Side-chain edits in a nanobody against a DUF4936 family protein

The target was a DUF4936 family protein from Pseudomonadota.

Target sequence: MTDLYVYYRVARPRLTEARAAAAAVLDTMAASSGVTGTLHQRADDALTWMEVYRNIPDADPFLVTLDAAVDAAGLMACLDGERHVERFILCA

Starting nanobody, numbered sequentially along the chain, as is the target: QVQLVESGGRLVQTGGSLRLSCAASGDTFSTIAMGWFRQAPGKEREFVAAIIWSDGSTYYADSVAGRFTISRDNAKNTVALQMNSLKPEDTAIYYCAAYLRTRSGGIKKYWGQGTQVTVSS

Computed backbone of the complex, before any changes:
Amino acid sequence: MTDLYVYYRVARPRLTEARAAAAAVLDTMAASSGVTGTLHQRADDALTWMEVYRNIPDADPFLVTLDAAVDAAGLMACLDGERHVERFILCA
Amino acid sequence: QVQLVESGGRLVQTGGSLRLSCAASGDTFSTIAMGWFRQAPGKEREFVAAIIWSDGSTYYADSVAGRFTISRDNAKNTVALQMNSLKPEDTAIYYCAAYLRTRSGGIKKYWGQGTQVTVSS
């Protein structure tokens, strides 16, 4: 069981577009996988966002479908820099 | 590193069929999936299909579901995209993609050069 933390910086002129794209990604993943993600902004930087997906049963298909959802939503065009993905598992 | 070579793109009539192929070479052990994307003139590149290496499960964009089938040949490290009931809207450069697991547990995507598919009315 895996948790994903996905973070990136939004380009300021694209903020409204980025919000819509990120929402579409979360909606797509909830519909396709049943995993409901949440979108957060860094407390001291409103342009740095984190998507959190918890309790993912199969990380590989989830990562592939997440990448496809990001492409479909056009999220990358809204970003300033790269999108980062980190995988975590619960400490026993 | 992984190198990807697509083949099979050509001109076909509306309603026709076409099969694309992609051969992967290099270090394929970290590959978790392979797939296809396409880019029509003046549009962003979009996801078409993917197949997961571990269990063979497949995923399709809504626009191609039911018409396209992705499959793999493990012995030859190839994937194929069977495209049926082709429409002019399917006209695009089709890119093979390979997804490799990184050391941090994420993925890195590698691209082929692309193969042109043109569907005439």
């Amino acid at each position: 069981m895996t948790d994903l933390y996905v973070y990136y910086r939004v380009a300021r002129p694209r903020l409204t577009e980025a919000r819509a794209a990120a929402a579409a990604v979360l909606d797509t993943m909830a519909a396709s996988s049943g995993v409901t993600g949440t979108l957060h902004q860094r407390a001291d930087d409103a342009l740095t966002w984190m998507e959190v997906y918890r309790n993912i049963p199969d990380a590989d298909p989830f990562l592939v479908t997440l990448d496809a959802a990001v492409d479909a939503a056009g999220l990358m065009a809204c970003l300033d820099g790269e999108r980062h993905v980190e995988r975590f598992i619960l400490c026993a | 590193q992984v190198q990807l070579v697509e083949s099979g793109g050509r001109l076909v009539q509306t309603g026709g069929s076409l099969r694309l192929s992609c051969a992967a070479s290099g270090d394929t052990f970290s590959t978790i999936a392979m797939g296809w994307f396409r880019q029509a003139p003046g549009k962003e590149r979009e996801f078409v299909a993917a197949i997961i290496w571990s269990d063979g499960s497949t995923y399709y964009a809504d626009s191609v579901a039911g018409r396209f089938t992705i499959s793999r040949d493990n012995a030859k490290n190839t994937v194929a995209l069977q495209m049926n009931s082709l429409k002019p809207e399917d006209t695009a450069i089709y890119y093979c993609a390979a997804y490799l697991r990184t050391r941090s547990g994420g993925i890195k995507k590698y691209w082929g050069q692309g193969t042109q598919v043109t569907v005439s009315s």

Nothing here was measured; every structure and every effect on binding is a prediction.

The first design combined Ala50Tyr in CDR2 with Gly105Tyr in CDR3. Ala50 had only grazed target Val64, while the backbone of Gly105 was hydrogen bonded to target Arg87. The pair came out level with the starting nanobody in the prediction. Tyr50 and the binder's Ile32 now packed against Val64, and Tyr105 kept the backbone bond. The added packing brought no net gain, so the starting sequence remained the parent, the best design so far and the basis for further edits.

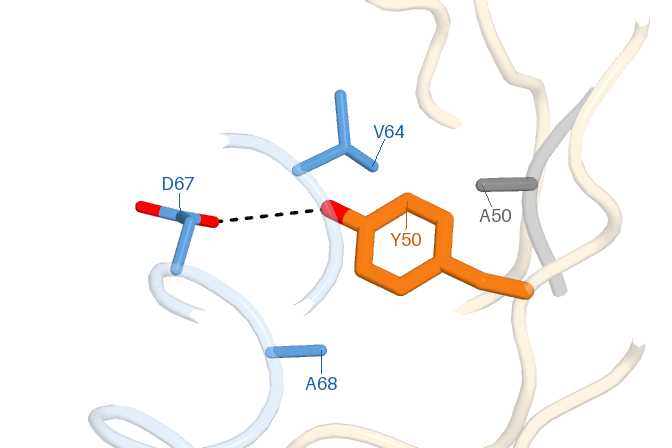
Ala50Tyr is shown with the old side chain in gray, the new one in orange, and target Val64, Asp67 and Ala68 in blue. Each close-up shows one of several predicted models, with close polar atoms joined by dashes; a bond that most other predictions lack is treated as absent in the text.

Lys108Thr replaced a CDR3 lysine that had no lasting contact with the target. Predicted binding was essentially unchanged, and the edit was not kept. The threonine found no steady partner either, which suggests that the charge here mattered little to the interface.

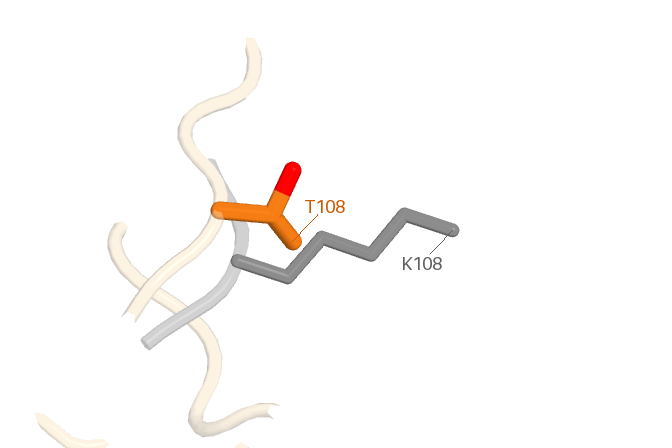
Lys108Thr is shown with no target residue near enough to draw.

In CDR1, Ala33Val enlarged a residue that lightly touched target Val64. The edit was predicted to weaken binding greatly, and the nanobody could no longer be placed on the target with confidence. Valine branches close to the backbone, and its extra methyl groups may not have fitted against the target helix.

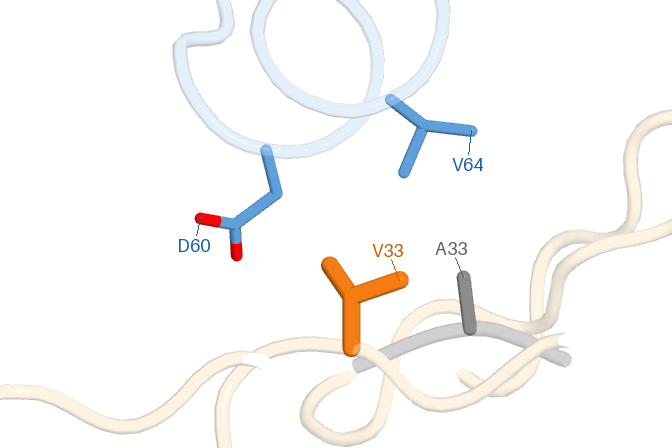
Ala33Val is shown beside target Asp60 and Val64.

The next design paired Ala33Asp with Ser104Arg in CDR3. In the parent, Ala33 brushed target Val64 and Ser104 brushed target Glu86. This design came out behind in the prediction and had no reliable bound arrangement. An aspartate near the hydrophobic Val64 and acidic Asp60 of the target would plausibly be unfavorable, although the effects of the two edits could not be separated.

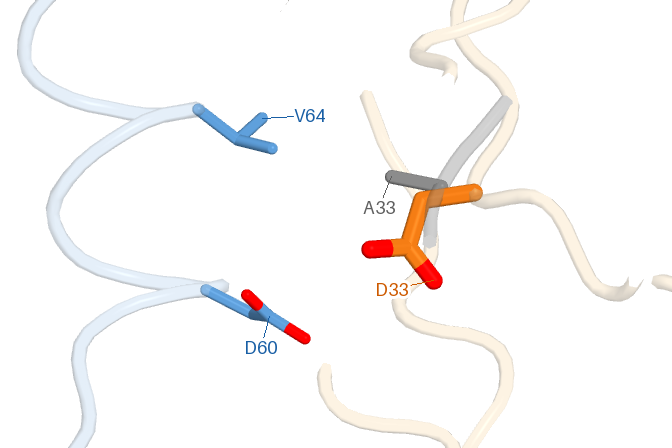
Ala33Asp is laid onto the parent's pose near target Asp60 and Val64.

Gly106Tyr put an aromatic ring on a CDR3 residue that had just reached target Val85. The result was expected to be a much weaker binder. No dependable pose emerged, so the cause was uncertain, but the loop may have needed glycine's small size or flexibility beside the target strand.

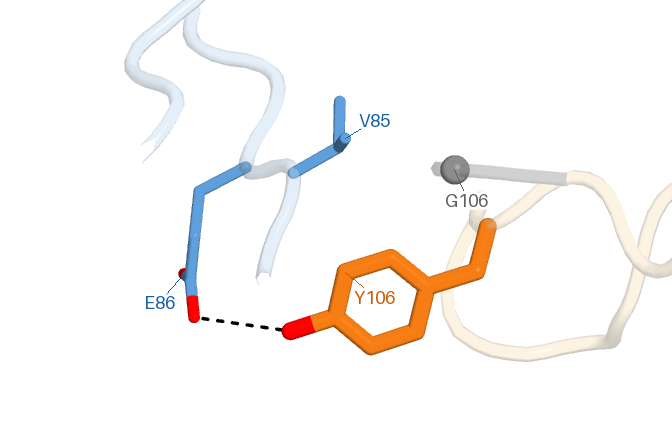
Gly106Tyr is shown with target Val85 and Glu86.

Arg101Tyr and Ser104Arg were then made together in CDR3. Arg101 had formed a salt bridge with target Asp60 while lying near the like charge of target Arg87, and Ser104 had grazed target Glu86. Predicted binding stayed about the same, and the parent was retained. Tyr101 packed against Arg87, Arg104 made no steady contact, and the binder's Ile107 gained packing on target Val85. New packing and relief of repulsion may have offset the lost salt bridge. The tolerance of Arg104 here also pointed to Asp33 as the likelier problem in the earlier pair.

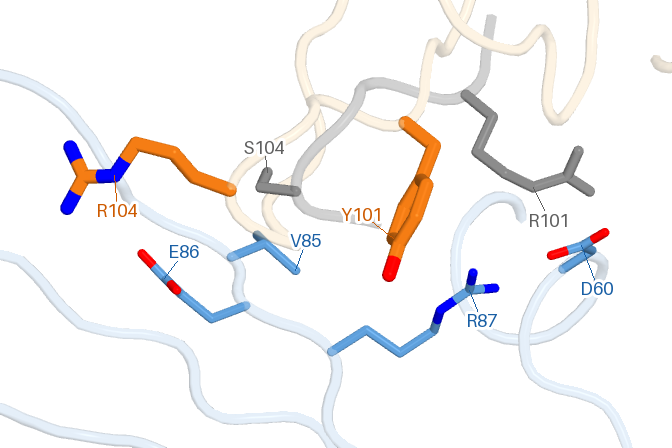
Arg101Tyr and Ser104Arg are shown with target Asp60, Val85, Glu86 and Arg87.

Gly106Ser placed a small polar side chain where glycine had lightly touched target Val85. It was predicted to diminish binding sharply, leaving no trustworthy model of the complex. Since serine fared as poorly as tyrosine, the position probably either lacked room for a side chain or required a backbone conformation that favors glycine.

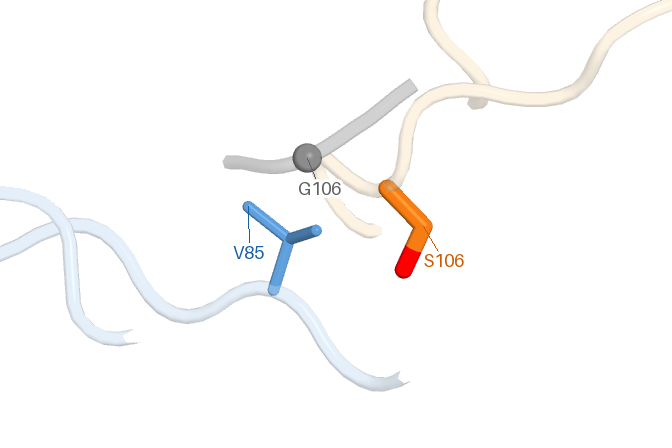
Gly106Ser is laid onto the parent's pose beside target Val85.

Ile107Phe changed the neighboring CDR3 residue, which packed against target Leu63. This edit was predicted to strengthen binding, and the design became the new parent. Phe107 kept the Leu63 contact and also lay against target Asp67, one helical turn along. The longer, flatter side chain apparently covered more of the helix than isoleucine could.

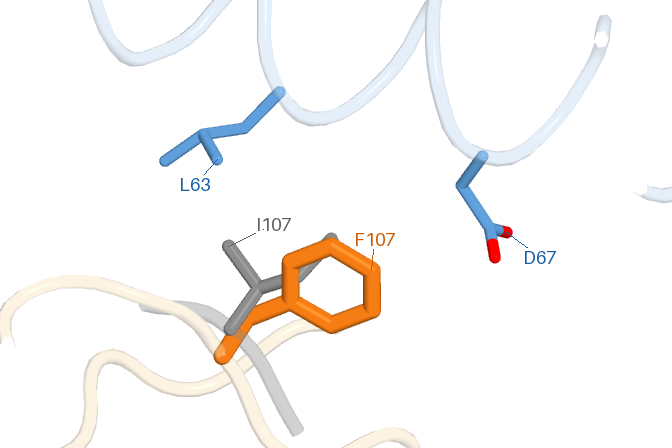
Ile107Phe is shown with target Leu63 and Asp67.

Leu100Val shortened a CDR3 residue with no persistent target contact. The design came out neither ahead nor behind in the prediction and was set aside. Val100 likewise had no steady partner, and although the binder's Lys109 picked up packing against target Asp67, this made no evident difference.

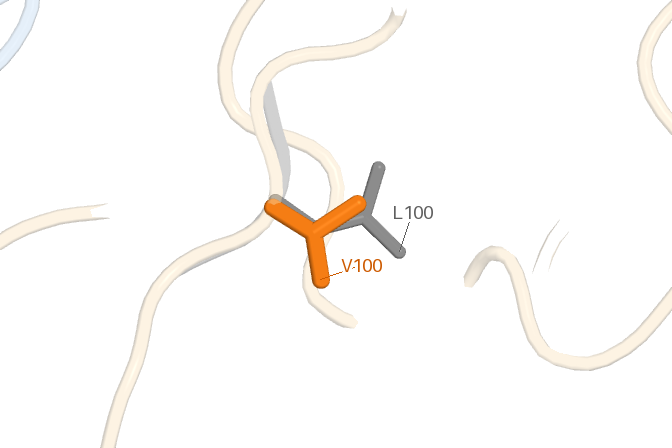
Leu100Val is shown with no target residue within drawing range.

Arg101Phe removed the arginine that paired with target Asp60 and sat near target Arg87. The design fell far behind the parent in the prediction. Phe101 packed against target Leu63 and Arg87, but the salt bridge was gone. Elsewhere in the binder, Phe107 traded its contact with target Asp67 for one with target Val85, and Tyr59 lost its packing on target Thr65. These shifts may have compounded the loss of the charge pair. The similar tyrosine had been tolerated, but it carried a hydroxyl, came with a second edit and was tested alongside Ile107.

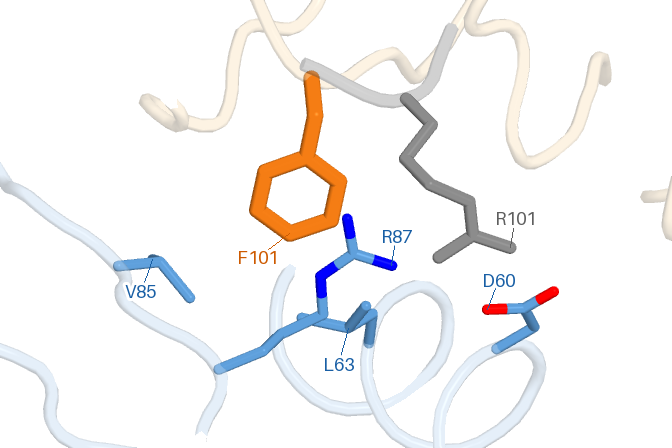
Arg101Phe is shown with target Asp60, Leu63, Val85 and Arg87.

Another CDR3 design joined Tyr99Val to Arg101Ser. Tyr99 had packed against target Val64 and Asp67 and hydrogen bonded to the latter, while Arg101 supplied the salt bridge to target Asp60. Together the edits were predicted to weaken binding severely, and no pose could be assigned with confidence. Both replacements were probably too short to maintain the contacts with the helix, though the share of each remained unknown.

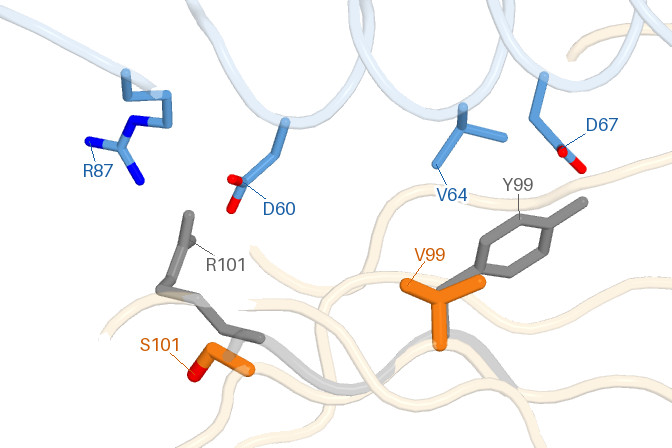
Tyr99Val and Arg101Ser are laid onto the parent's pose with target Asp60, Val64, Asp67 and Arg87.

Ile32Val in CDR1 was combined with Lys109Tyr in CDR3. Ile32 had rested against target Asp60, and Lys109 had formed a salt bridge with target Asp67. This nanobody was expected to be a far weaker binder, and its placement on the target was uncertain. Tyrosine cannot supply lysine's positive charge, which offers one explanation, but trimming Ile32 may also have contributed.

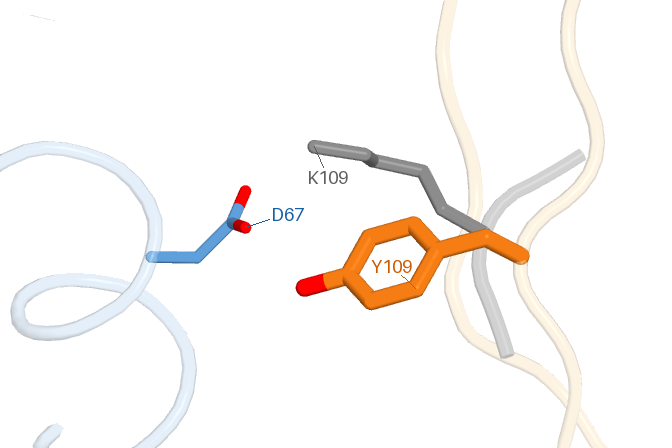
Lys109Tyr is laid onto the parent's pose beside target Asp67.

Arg101Met put a flexible, neutral chain in place of the arginine that bridged to target Asp60 near target Arg87. The edit was predicted to diminish binding. Met101 only skimmed Arg87, so it seemed to give up the salt bridge for little packing in return. Removing the repulsion between the arginines was apparently not enough.

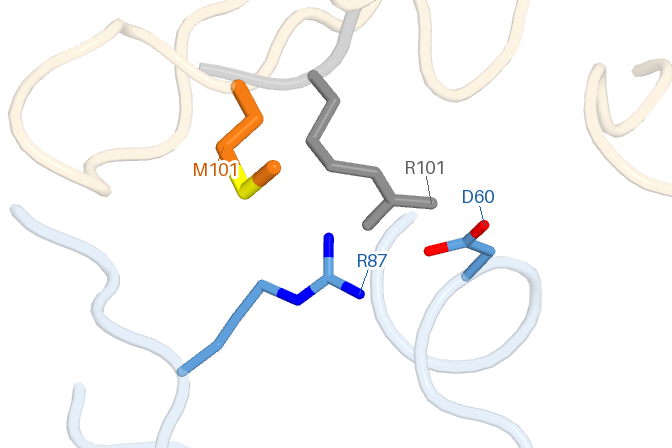
Arg101Met is shown with target Asp60 and Arg87.

Tyr59Asn in CDR2 was made together with Ser104Thr. Tyr59 had packed against target Pro61 and Thr65. In the current parent, Ser104 hydrogen bonded to the backbone of target Val85 and shared a backbone-to-backbone hydrogen bond with target Arg87. The design came out ahead in the prediction, and both edits were carried into the new parent. Asn59 hydrogen bonded to Thr65, while Thr104 preserved the serine's bonds and added packing on target Glu86. The binder's Lys109 also gained packing on target Asp67. An amide suits the hydroxyl of Thr65, and threonine adds a methyl group while keeping serine's hydroxyl, so either edit or both could have helped.

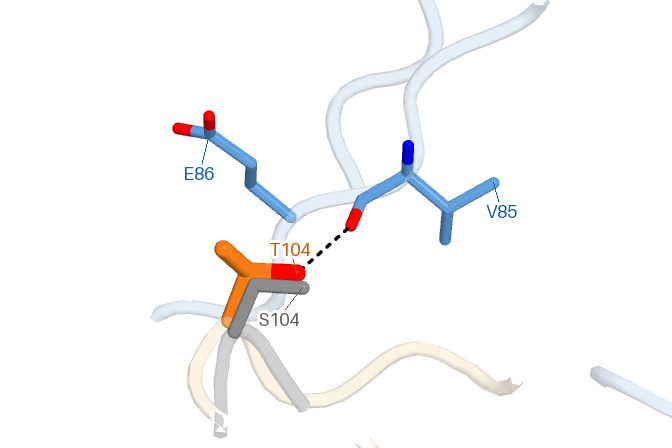
Ser104Thr is shown with target Val85 and Glu86.

Asn59Trp exchanged the asparagine that hydrogen bonded to target Thr65 for a large aromatic residue. A weaker binder was expected as a result. Trp59 packed against target Pro61 and Thr65, as tyrosine once had, but lost the hydrogen bond. This suggested that a polar partner for Thr65 was worth more here than a broad ring.

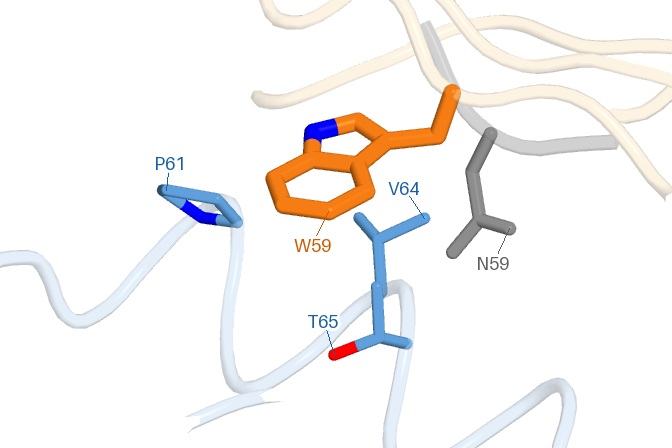
Asn59Trp is shown with target Pro61, Val64 and Thr65.

Gly105Ser and Phe107Asn came next. Gly105 had made glancing contact with target Leu63 and Arg87, and Phe107 had covered target Leu63 and Asp67. The pair was predicted to diminish binding greatly and gave no convincing complex. A small polar amide would be a poor substitute for a ring against leucine, although the serine may also have disturbed the loop.

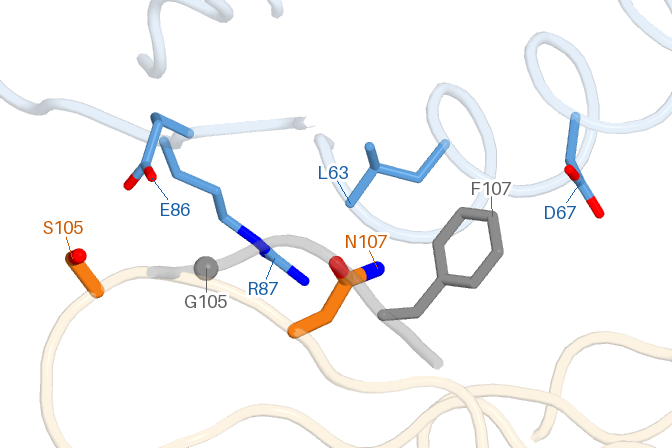
Phe107Asn and Gly105Ser are shown with target Leu63, Asp67, Glu86 and Arg87.

Arg101His was paired with Gly106Phe, altering both the salt-bridge partner of target Asp60 and a glycine that brushed target Leu63 and Val85. In the prediction this design came out far behind, with no reliable pose to inspect. The earlier edits at position 106 suggested that losing glycine could have been sufficient, and the shorter, mostly neutral histidine was unlikely to preserve the salt bridge.

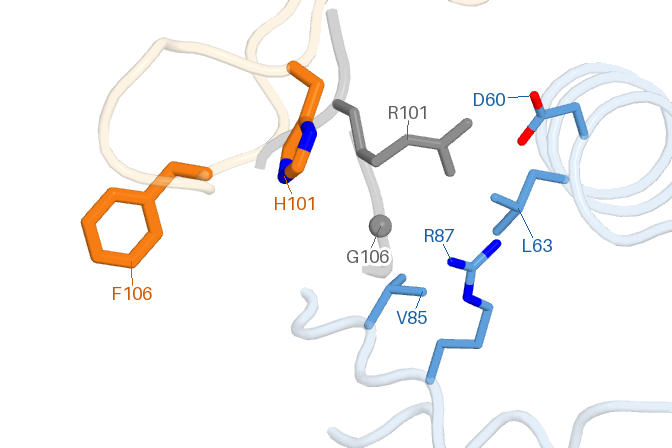
Gly106Phe and Arg101His are laid onto the parent's pose with target Asp60, Leu63, Val85 and Arg87.

Ile52Val removed a single carbon from a CDR2 side chain that lay against target Asp60, Pro61 and Val64. The edit was predicted to boost binding greatly, and this design became the parent. Val52 retained the same contacts, while the binder's Asp55 now packed against Pro61 and its Asn59 against target Thr65. The smaller residue may have let CDR2 settle closer to the helix, although the contacts alone did not explain the size of the gain.

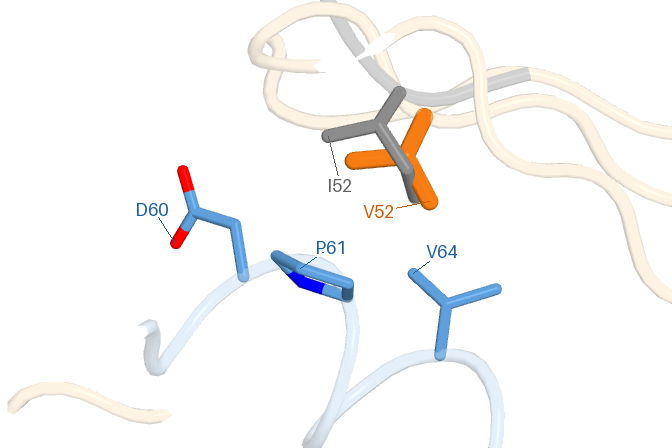
Ile52Val is shown with target Asp60, Pro61 and Val64.

Gly105His added a ring to the glycine that lightly touched target Leu63 and Arg87. It was predicted to weaken binding. His105 only grazed target His84 and Val85, and the neighboring Thr104 lost its hydrogen bonds to target Val85 and Arg87 as well as its packing on target Glu86. The loop seemed to have shifted along the strand. Bulk alone was an unlikely cause, because tyrosine had been tolerated here in the first design, albeit in a different background.

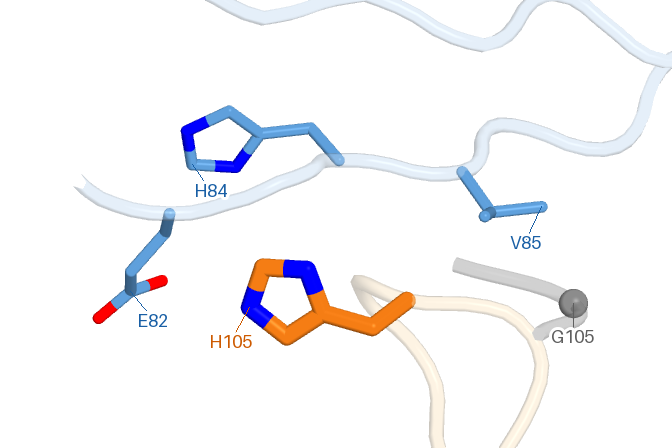
Gly105His is shown with the parent laid onto the new pose, near target Glu82, His84 and Val85.

The best design overall carried Ile52Val, Tyr59Asn, Ser104Thr and Ile107Phe. It had a confidently modelled interface and was expected to be a much stronger binder than the starting nanobody.

Final sequence: QVQLVESGGRLVQTGGSLRLSCAASGDTFSTIAMGWFRQAPGKEREFVAAIVWSDGSTNYADSVAGRFTISRDNAKNTVALQMNSLKPEDTAIYYCAAYLRTRTGGFKKYWGQGTQVTVSS

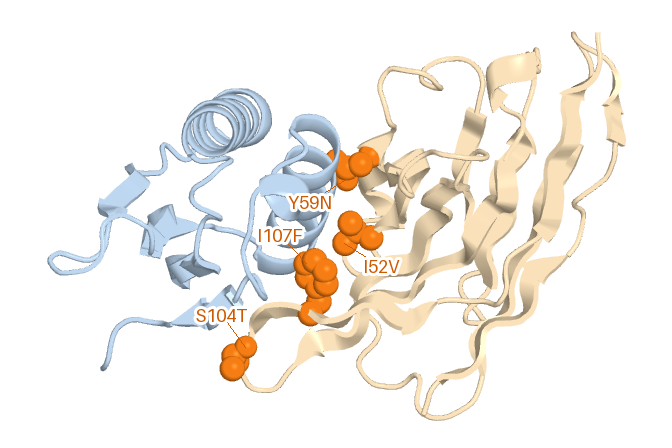
The whole final complex is shown with the target in pale blue, the binder in pale orange and the side chains that differ from the start as orange spheres.

The predictions favored a binder that fitted closely along the target's helical surface from Asp60 to Asp71 while CDR3 held the strand from Val85 to Arg87. On the helix, they preferred a compact valine at binder position 52 against target Pro61 and Val64, and an aromatic ring at 107 across target Leu63 and Asp67. At 59, a small hydrogen-bonding partner for target Thr65 did better than tryptophan. The binder's Arg101 and Lys109 supplied positive charges for target Asp60 and Asp67, supported respectively by Ile32 and Tyr99, though positions 32, 99 and 109 were changed only in paired edits. Framework Phe47, never edited, covered target Ala68 and Asp71. On the strand, the favored arrangement used a small hydroxyl-bearing residue at binder position 104 to hydrogen bond to the target backbone.

The predictions argued against enlarging the binder's Ala33 or replacing its Gly106, even though both scarcely touched the target. They also disfavored exchanging Arg101 for a purely hydrophobic residue, and changes at 105 that pulled Thr104 from the strand. Edits at 100 and 108, which lacked steady contacts, made no difference. The predicted gains came from modest changes in size and polarity at positions already in contact, with the salt bridges and the loop glycines left in place.